The binder covers a patch on a colicin D domain-containing protein from Mycobacteriales. This surface joins a helix near the target's C-terminus to neighbouring strands, loops and the N-terminal methionine.

Target sequence: MIDEVPLQTDLRQIEEKYSQHAEDFGVTDPRGRAGFGNFDRALKQFVDDPATMHIQGTFRGQPAILNYNPDSGLCVIQKPDGTFISGWKLSPEQTHNVLTRGSL

Starting binder: QSAIIKYNSKGSPELRIIIAGGPNESEEDAKKIAKLRLKSKKLGLREALEFLEKLIKEYKNKDIALAIRIKGKWKLARTGKEIIELLEEVIKEQ

A model of the two together, with the target as the first chain:
């Protein structure tokens, strides 16, 4: 495990992941500027949460940081440079893979 | 296939224990992990950690991870040696 790497987001990636994943992070606003801003904030607060584990591993075979919170089952994935990739609530099998192998 | 054990010591809510069993986890091993989760609710921290250490030493599936948060820091153990060492460290600190 590593120290926190600040999450770096860009609007296009936020928009791309919003409809599929924003609700997992408690963001229920209609798709739009306010919703995107709330999703961005929720993701950054999640990564900054002291209860979130920062696991150095892989995502689809590429180096990544898997930010996993055991209380919620949520995970936020970023590149090693901090760039946001995606995030969602893990299945039991995904949770096992993150914890035992550091992969998604 | 995953079990999370949360144990909050008085004055420190940061001691949390996660046990993750793998896709190779047998039905018998899953039952052992579930029994640990139930038993830890009835035991003091030291007793629960000692039971977990014994269970892991007997558990031959190498697809297990243990994560413990102590004093604001996460420690992750994925090998039997790392797991035993981490558990012994936690027991000594109590």
């Amino acid at each position: 495990m590593i120290d926190e790497v600040p999450l770096q987001t860009d609007l296009r990636q936020i928009e791309e992941k919003y409809s599929q994943h924003a609700e997992d992070f408690g963001v229920t606003d209609p798709r739009g500027r306010a919703g995107f801003g709330n999703f961005d904030r929720a993701l950054k607060q999640f990564v900054d949460d002291p209860a979130t584990m920062h696991i150095q591993g892989t995502f689809r075979g590429q180096p990544a940081i898997l930010n996993y919170n055991p209380d919620s089952g949520l995970c936020v994935i970023q590149k090693p440079d901090g760039t946001f990739i995606s995030g969602w609530k893990l299945s039991p099998e995904q949770t096992h893979n993150v914890l035992t192998r550091g992969s998604l | 296939q995953s079990a999370i054990i949360k144990y909050n010591s008085k004055g420190s809510p940061e001691l949390r224990i996660i046990i993750a069993g793998g896709p190779n986890e047998s039905e018998e091993d899953a039952k052992k992990i579930a029994k640990l989760r139930l038993k830890s609710k009835k035991l003091g921290l030291r007793e629960a950690l000692e039971f977990l250490e014994k269970l892991i030493k007997e558990y031959k599936n190498k697809d297990i991870a243990l994560a413990i948060r102590i004093k604001g820091k996460w420690k992750l153990a994925r090998t039997g040696k790392e797991i035993i060492e981490l558990l012994e460290e936690v027991i000594k600190e109590q």

A computed assessment of modelled structures decides every outcome here, with no laboratory measurement. Each step makes substitutions in the binder and is compared with the reference, the best design so far.

## Step 1: Positions 22 and 74

Problem: Binder Gly22 grazes target His96, while Trp74 packs against target Met1, Met53 and Pro70. What does Gly22Thr + Trp74Val do?

Solution: Predicted affinity decreases sharply, and no reliable pose emerges. Valine probably cannot cover the nonpolar patch that tryptophan spans, though Thr22 may contribute.

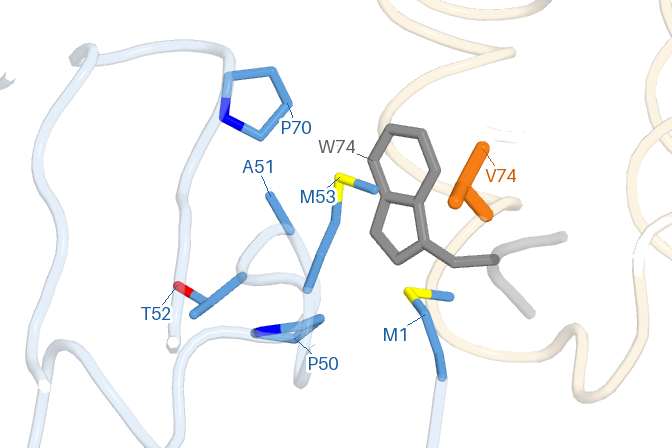
Trp74Val near target Met1, Met53 and Pro70, with the old side chain gray, the new one orange and target residues blue. The close-ups each come from a single predicted structure, whose polar contacts are dashed; the description keeps to bonds found in a majority of the models.

## Step 2: Positions 2, 6, 76 and 78

Problem: Binder Ser2 brushes target Thr95, Lys6 has no steady partner, and Leu76 packs on target Met1. Arg78 hydrogen-bonds to the target's Leu99 backbone and rests on its Thr100. How does Ser2Glu + Lys6Asp + Leu76Trp + Arg78Gln fare?

Solution: The modelled interaction gets much weaker, leaving the binder's placement uncertain. Tryptophan may crowd the interface, and glutamine may fall short of the backbone that arginine reaches.

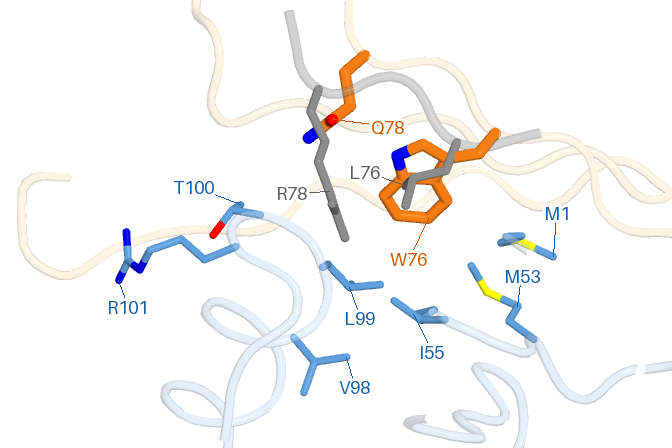
Leu76Trp + Arg78Gln beside target Met1, Leu99 and Thr100.

## Step 3: Positions 23 and 76

Problem: Binder Pro23 lies against target His96, and Leu76 against target Met1. What follows from Pro23Phe + Leu76Gln?

Solution: Predicted affinity falls steeply, without a dependable pose. Polar glutamine is plausibly a poor partner for methionine, and losing proline may loosen the binder's loop.

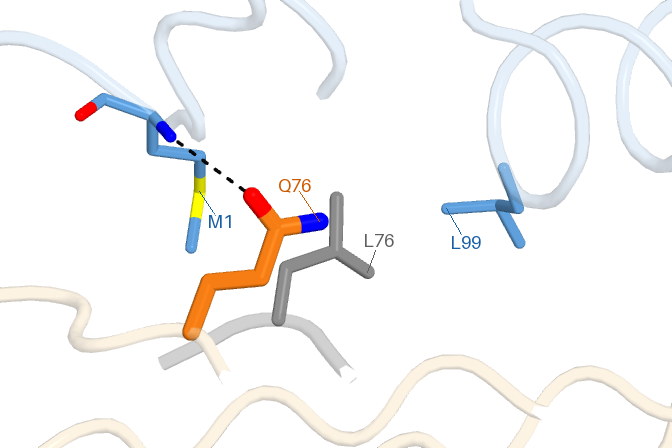
Leu76Gln with target Met1 and Leu99.

## Step 4: Positions 4, 20 and 23

Problem: Binder Ile4 skims target Pro70, Ala20 packs on target Leu99, and Pro23 on target His96. What about Ile4Val + Ala20Pro + Pro23Lys?

Solution: The modelled interaction gets weaker, and the pose is unresolved. Proline lacks a backbone NH, so it may disrupt the strand facing target Leu99.

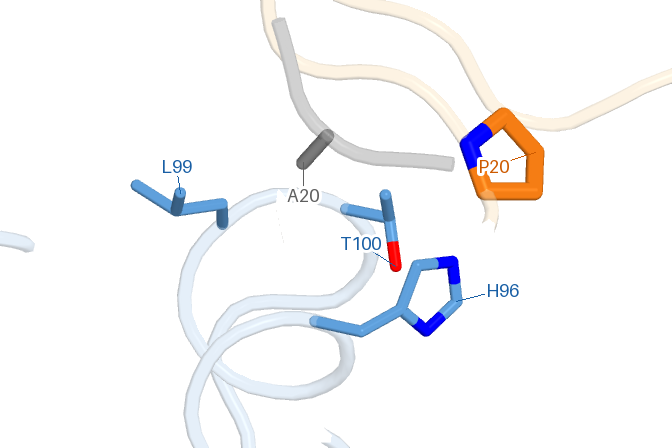
Ala20Pro, overlaid on the earlier pose, near target His96, Leu99 and Thr100.

## Step 5: Positions 22 and 74 again

Problem: Binder Gly22 lightly touches target His96, and Trp74 covers target Met1, Met53 and Pro70. What happens with Gly22Lys + Trp74Val?

Solution: Predicted affinity decreases greatly, with no trustworthy placement. Trp74Val is shared with step 1 and is the natural suspect, but both steps also remove Gly22.

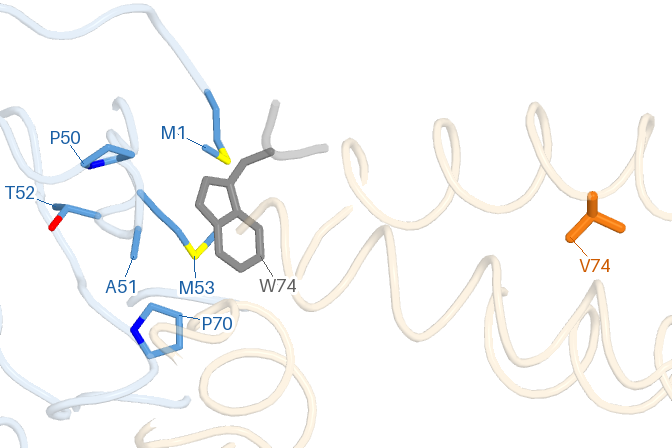
Trp74Val, overlaid on the earlier pose, near target Met1, Met53 and Pro70.

## Step 6: Positions 18, 63, 69 and 76

Problem: Binder Ile18, Arg69 and Leu76 pack on target Pro70, Ala51 and Met1, respectively, and Asp63 forms a salt bridge with target Arg101. What does Ile18Tyr + Asp63Glu + Arg69Glu + Leu76Ala bring?

Solution: A far weaker modelled interaction results, with no settled pose. Alanine probably gives up packing, while Glu69 may bring negative charge near target Asp71.

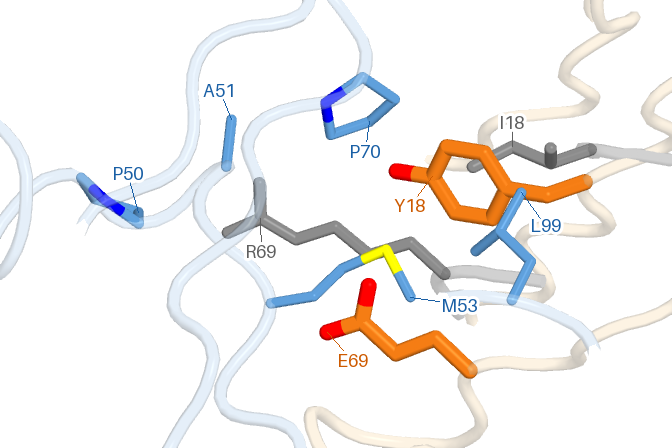
Ile18Tyr + Arg69Glu around target Ala51, Pro70 and Leu99.

## Step 7: Positions 18, 69, 76 and 78

Problem: Binder Ile18, Arg69 and Leu76 meet target Pro70, Ala51 and Met1, and Arg78 bonds to the target's Leu99 backbone. How does Ile18Glu + Arg69Ala + Leu76Gln + Arg78Met compare?

Solution: Predicted affinity drops heavily, and the binder cannot be placed reliably. Two hydrophobic side chains turn polar and methionine cannot replace arginine's hydrogen bonding, all plausible costs.

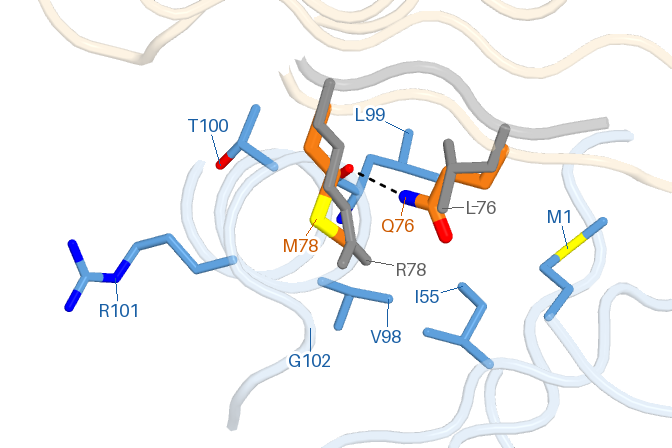
Leu76Gln + Arg78Met facing target Met1, Leu99 and Thr100.

## Step 8: Positions 21 and 63

Problem: Binder Gly21 hydrogen-bonds through its backbone to target His96, and Asp63 pairs with target Arg101. What comes of Gly21Val + Asp63Glu?

Solution: The modelled interaction gets stronger, and this design becomes the reference. Both polar contacts survive, and the longer Glu63 also packs on target Arg101. Binder Ser2 and Ile4 now rest on target His96 and Thr95. Valine may steady its strand, so credit cannot go to glutamate alone, which also appears in step 6.

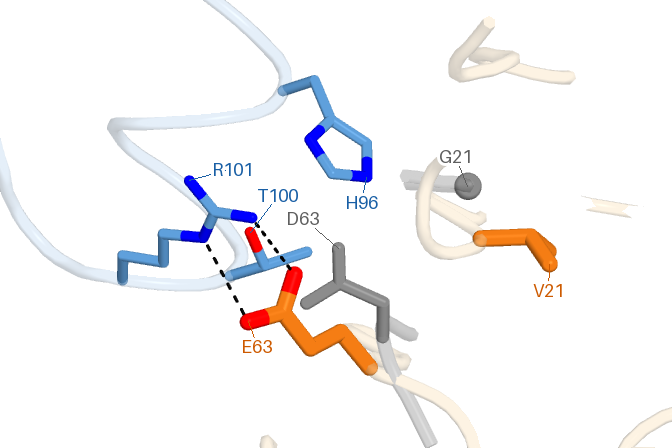
Asp63Glu + Gly21Val beside target His96, Thr100 and Arg101.

## Step 9: Positions 23 and 67

Problem: Binder Pro23 now only grazes target His96 and Arg101, and Ala67 has no steady partner. What is the effect of Pro23Thr + Ala67Trp?

Solution: Predicted affinity decreases substantially. Trp67 reaches target Met1, Met53, Ile55 and Leu99, while Thr23 brushes His96. However, binder Ala65 loses target Leu99, and Leu76 loses target Met1 and Ile55. Despite gains elsewhere, the large ring seems to displace existing packing.

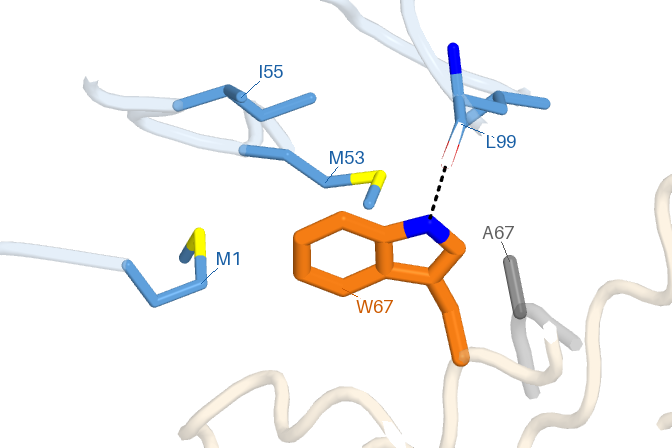
Ala67Trp among target Met1, Met53, Ile55 and Leu99.

## Step 10: Positions 18, 69 and 76

Problem: Binder Ile18 packs on target Pro70, Arg69 now pairs with target Asp71, and Leu76 touches target Met1 and Ile55. How does Ile18Val + Arg69Glu + Leu76Lys turn out?

Solution: The modelled interaction weakens greatly, with no clear pose. Glu69 likely turns attraction into repulsion, and Lys76 brings charge to a nonpolar patch.

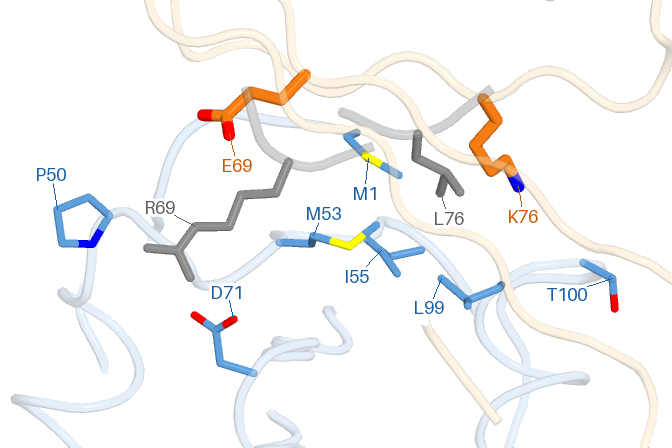
Leu76Lys + Arg69Glu near target Met1, Ile55 and Asp71.

## Step 11: Positions 4, 18, 63 and 67

Problem: Binder Ile4 packs on target Thr95 and His96, Ile18 on target Pro70, and Glu63 bridges to target Arg101. Ala67 lacks a steady contact. What does Ile4Arg + Ile18Met + Glu63Trp + Ala67Ile do?

Solution: Predicted affinity decreases. Arg4 hydrogen-bonds to target Tyr68, Met18 shifts to target Leu99, and Ile67 meets target Met53, Pro70 and Leu99. Trp63 merely skims target Thr100. The new contacts apparently fail to repay the lost salt bridge and helix packing.

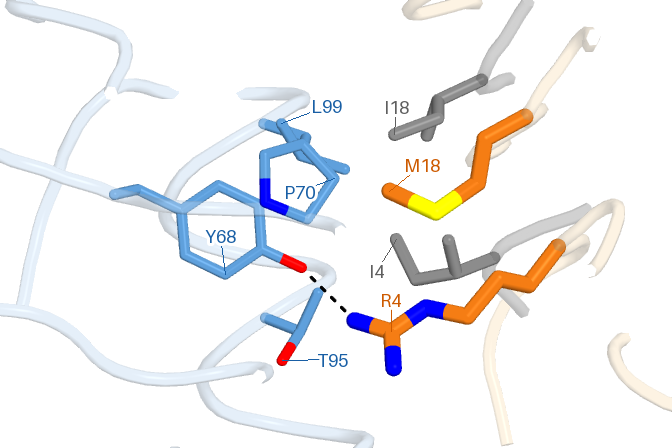
Ile4Arg + Ile18Met near target Tyr68, Pro70, Thr95 and Leu99, with the old binder overlaid on the new pose.

## Step 12: Positions 2, 65 and 78

Problem: Binder Ser2 rests on target His96, Ala65 on target Leu99 and Thr100, and Arg78 bonds to the backbone of target Val98 and Leu99. What follows from Ser2Leu + Ala65Leu + Arg78Tyr?

Solution: The modelled interaction becomes much weaker, and its geometry is uncertain. Leucine may not fit where alanine sits, and tyrosine is unlikely to reproduce arginine's bonds.

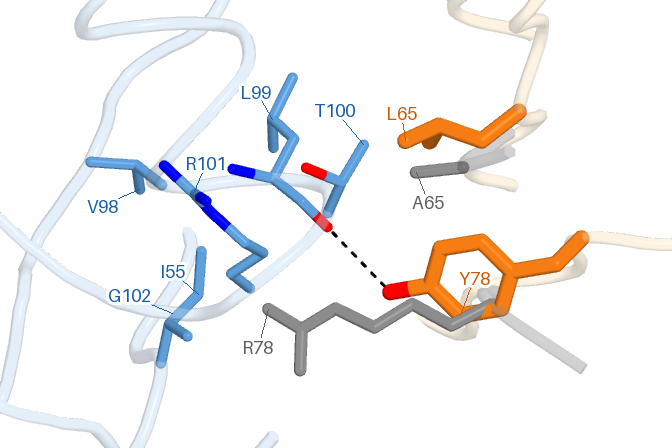
Arg78Tyr + Ala65Leu against target Val98, Leu99 and Thr100.

## Step 13: Positions 16, 67 and 78

Problem: Binder Arg16 pairs with target Asp71, Ala67 has no steady partner, and Arg78 bonds to the backbone of target Val98 and Leu99. How does Arg16Ser + Ala67Met + Arg78Lys fare?

Solution: Predicted affinity falls a long way. Ser16 makes no steady contact, and Lys78 packs on target Thr100 without the backbone bonds, suggesting that charge alone is insufficient. Met67 reaches target Met53, Pro70 and Leu99, but binder Ala20, Ala65 and Leu76 lose packing, perhaps through crowding.

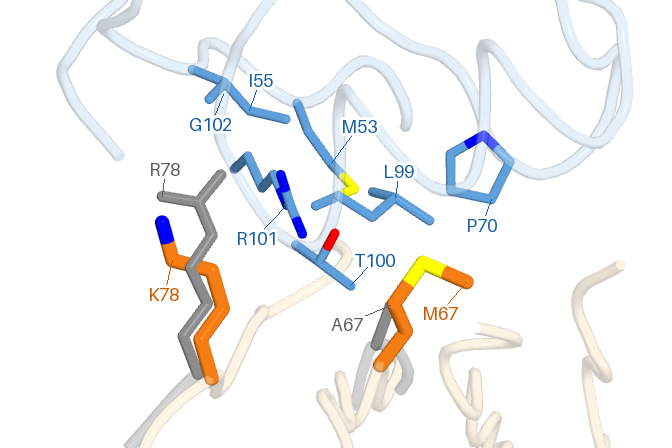
Arg78Lys + Ala67Met near target Met53, Leu99 and Thr100.

## Step 14: Positions 11, 64 and 89

Problem: Binder Ile64 brushes target Thr100, while Gly11 in a loop and Glu89 in a helix make no steady target contact. What about Gly11Ser + Ile64Leu + Glu89Lys?

Solution: Predicted affinity increases, and all three substitutions enter the reference. Leu64 still only grazes target Thr100, and the others gain no partner, so the contacts do not explain the gain.

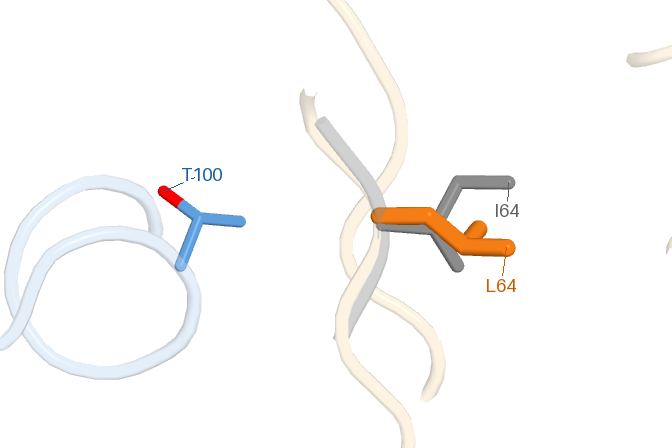
Ile64Leu beside target Thr100.

## Step 15: Positions 20 and 69

Problem: Binder Ala20 packs on target Leu99, and Arg69 forms a salt bridge with target Asp71. What happens with Ala20Tyr + Arg69Thr?

Solution: The modelled interaction gets far weaker, with no credible pose. Tyrosine may be too large against the target's helix, and threonine cannot keep the charge pair.

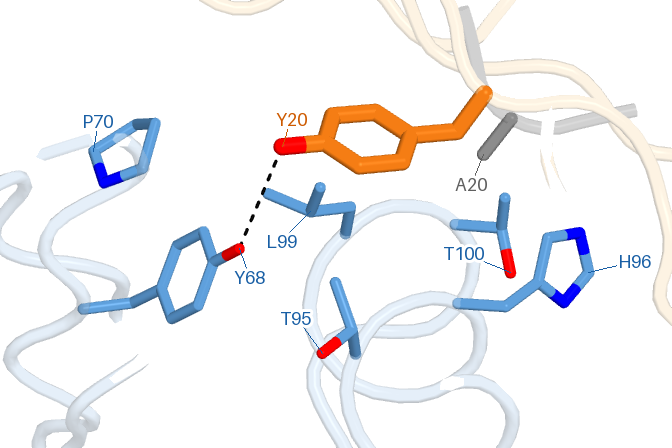
Ala20Tyr near target Thr95, His96 and Leu99.

## Step 16: Positions 20, 64, 65 and 76

Problem: Binder Ala20 and Ala65 pack on target Leu99, Ala65 and more faintly Leu64 touch target Thr100, and Leu76 meets target Met1 and Ile55. What does Ala20Leu + Leu64Glu + Ala65Asp + Leu76Val bring?

Solution: Predicted affinity drops sharply, leaving the pose in doubt. Added bulk and charge probably spoil the close fit around target Leu99, and valine shortens the reach toward target Met1.

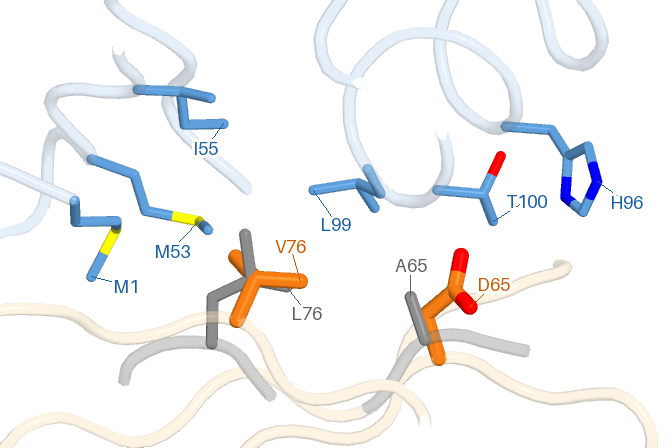
Leu76Val + Ala65Asp near target Met1, Ile55, Leu99 and Thr100.

## Step 17: Positions 6, 16, 38 and 83

Problem: Binder Lys6 skims target Pro70, and Arg16 pairs with target Asp71. Leu38 and Ile83, both in helices, have no steady target contact. How does Lys6Tyr + Arg16Gln + Leu38Lys + Ile83Ala compare?

Solution: The modelled interaction strengthens, and all four substitutions are carried forward. Tyr6 packs on target Pro70 and Asp71, while Gln16 brushes target Ala51. Binder Ile18 gains target Tyr68 and Leu99, and Ala20 gains target His96. Binder Arg69 and Trp74 lose their bonds to target Asp71. Broader packing plausibly outweighs the lost salt bridges, though no substitution is isolated.

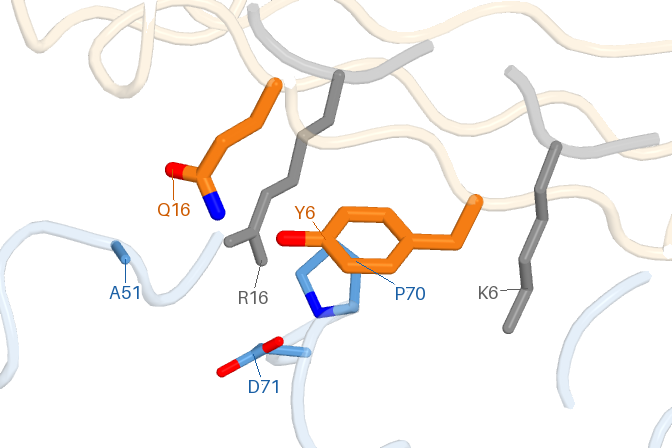
Lys6Tyr + Arg16Gln beside target Ala51, Pro70 and Asp71.

## Step 18: Positions 64, 67 and 76

Problem: Binder Leu64 grazes target Thr100, Ala67 now packs on target Met53, and Leu76 on target Met1. What comes of Leu64Ile + Ala67Pro + Leu76Ile?

Solution: Predicted affinity decreases markedly, and no reliable arrangement appears. Proline may distort its strand, and isoleucine's branching may suit position 76 poorly.

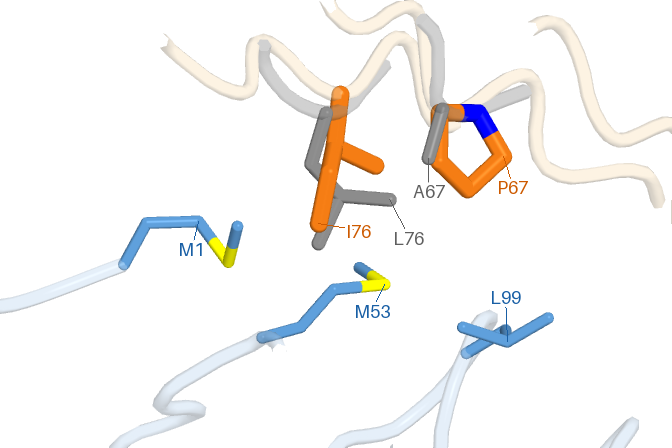
Leu76Ile + Ala67Pro near target Met1, Met53 and Leu99.

## What the predictions favor

The best design is the one from step 17, combining the substitutions of steps 8, 14 and 17. Its interface is confidently modelled, and its predicted affinity is far above the starting binder's.

Final binder: QSAIIYYNSKSSPELQIIIAVGPNESEEDAKKIAKLRKKSKKLGLREALEFLEKLIKEYKNKELALAIRIKGKWKLARTGKEAIELLEKVIKEQ

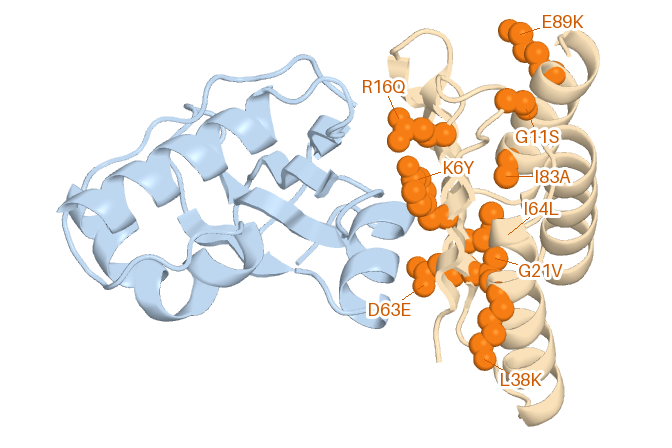
The final complex, with the target pale blue, the binder pale orange and side chains changed from the start as orange spheres.

Substitutions always come in groups, so these preferences are inferences. Against the target's helix, the predictions favor small side chains at binder positions 20 and 65, where alanines lie close to target Leu99. Binder Ser2 and Ile4 add packing around target His96. At the helix's end, they favor Glu63 paired with target Arg101, and Arg78 bonding to the backbone of target Val98 and Leu99.

Across target Met1, Met53 and Pro70, they favor nonpolar and aromatic cover from binder Tyr6, Ile18, Trp74 and Leu76, with a small Ala67 among them. Binder Arg69 bonds to the target's Pro50 backbone, while salt bridges to target Asp71 appear dispensable.

The predictions argue against bulk or proline at binder positions 20 and 67, bulk or charge at 65, negative charge at 69, shrinking Trp74, and replacing Leu76 or Arg78.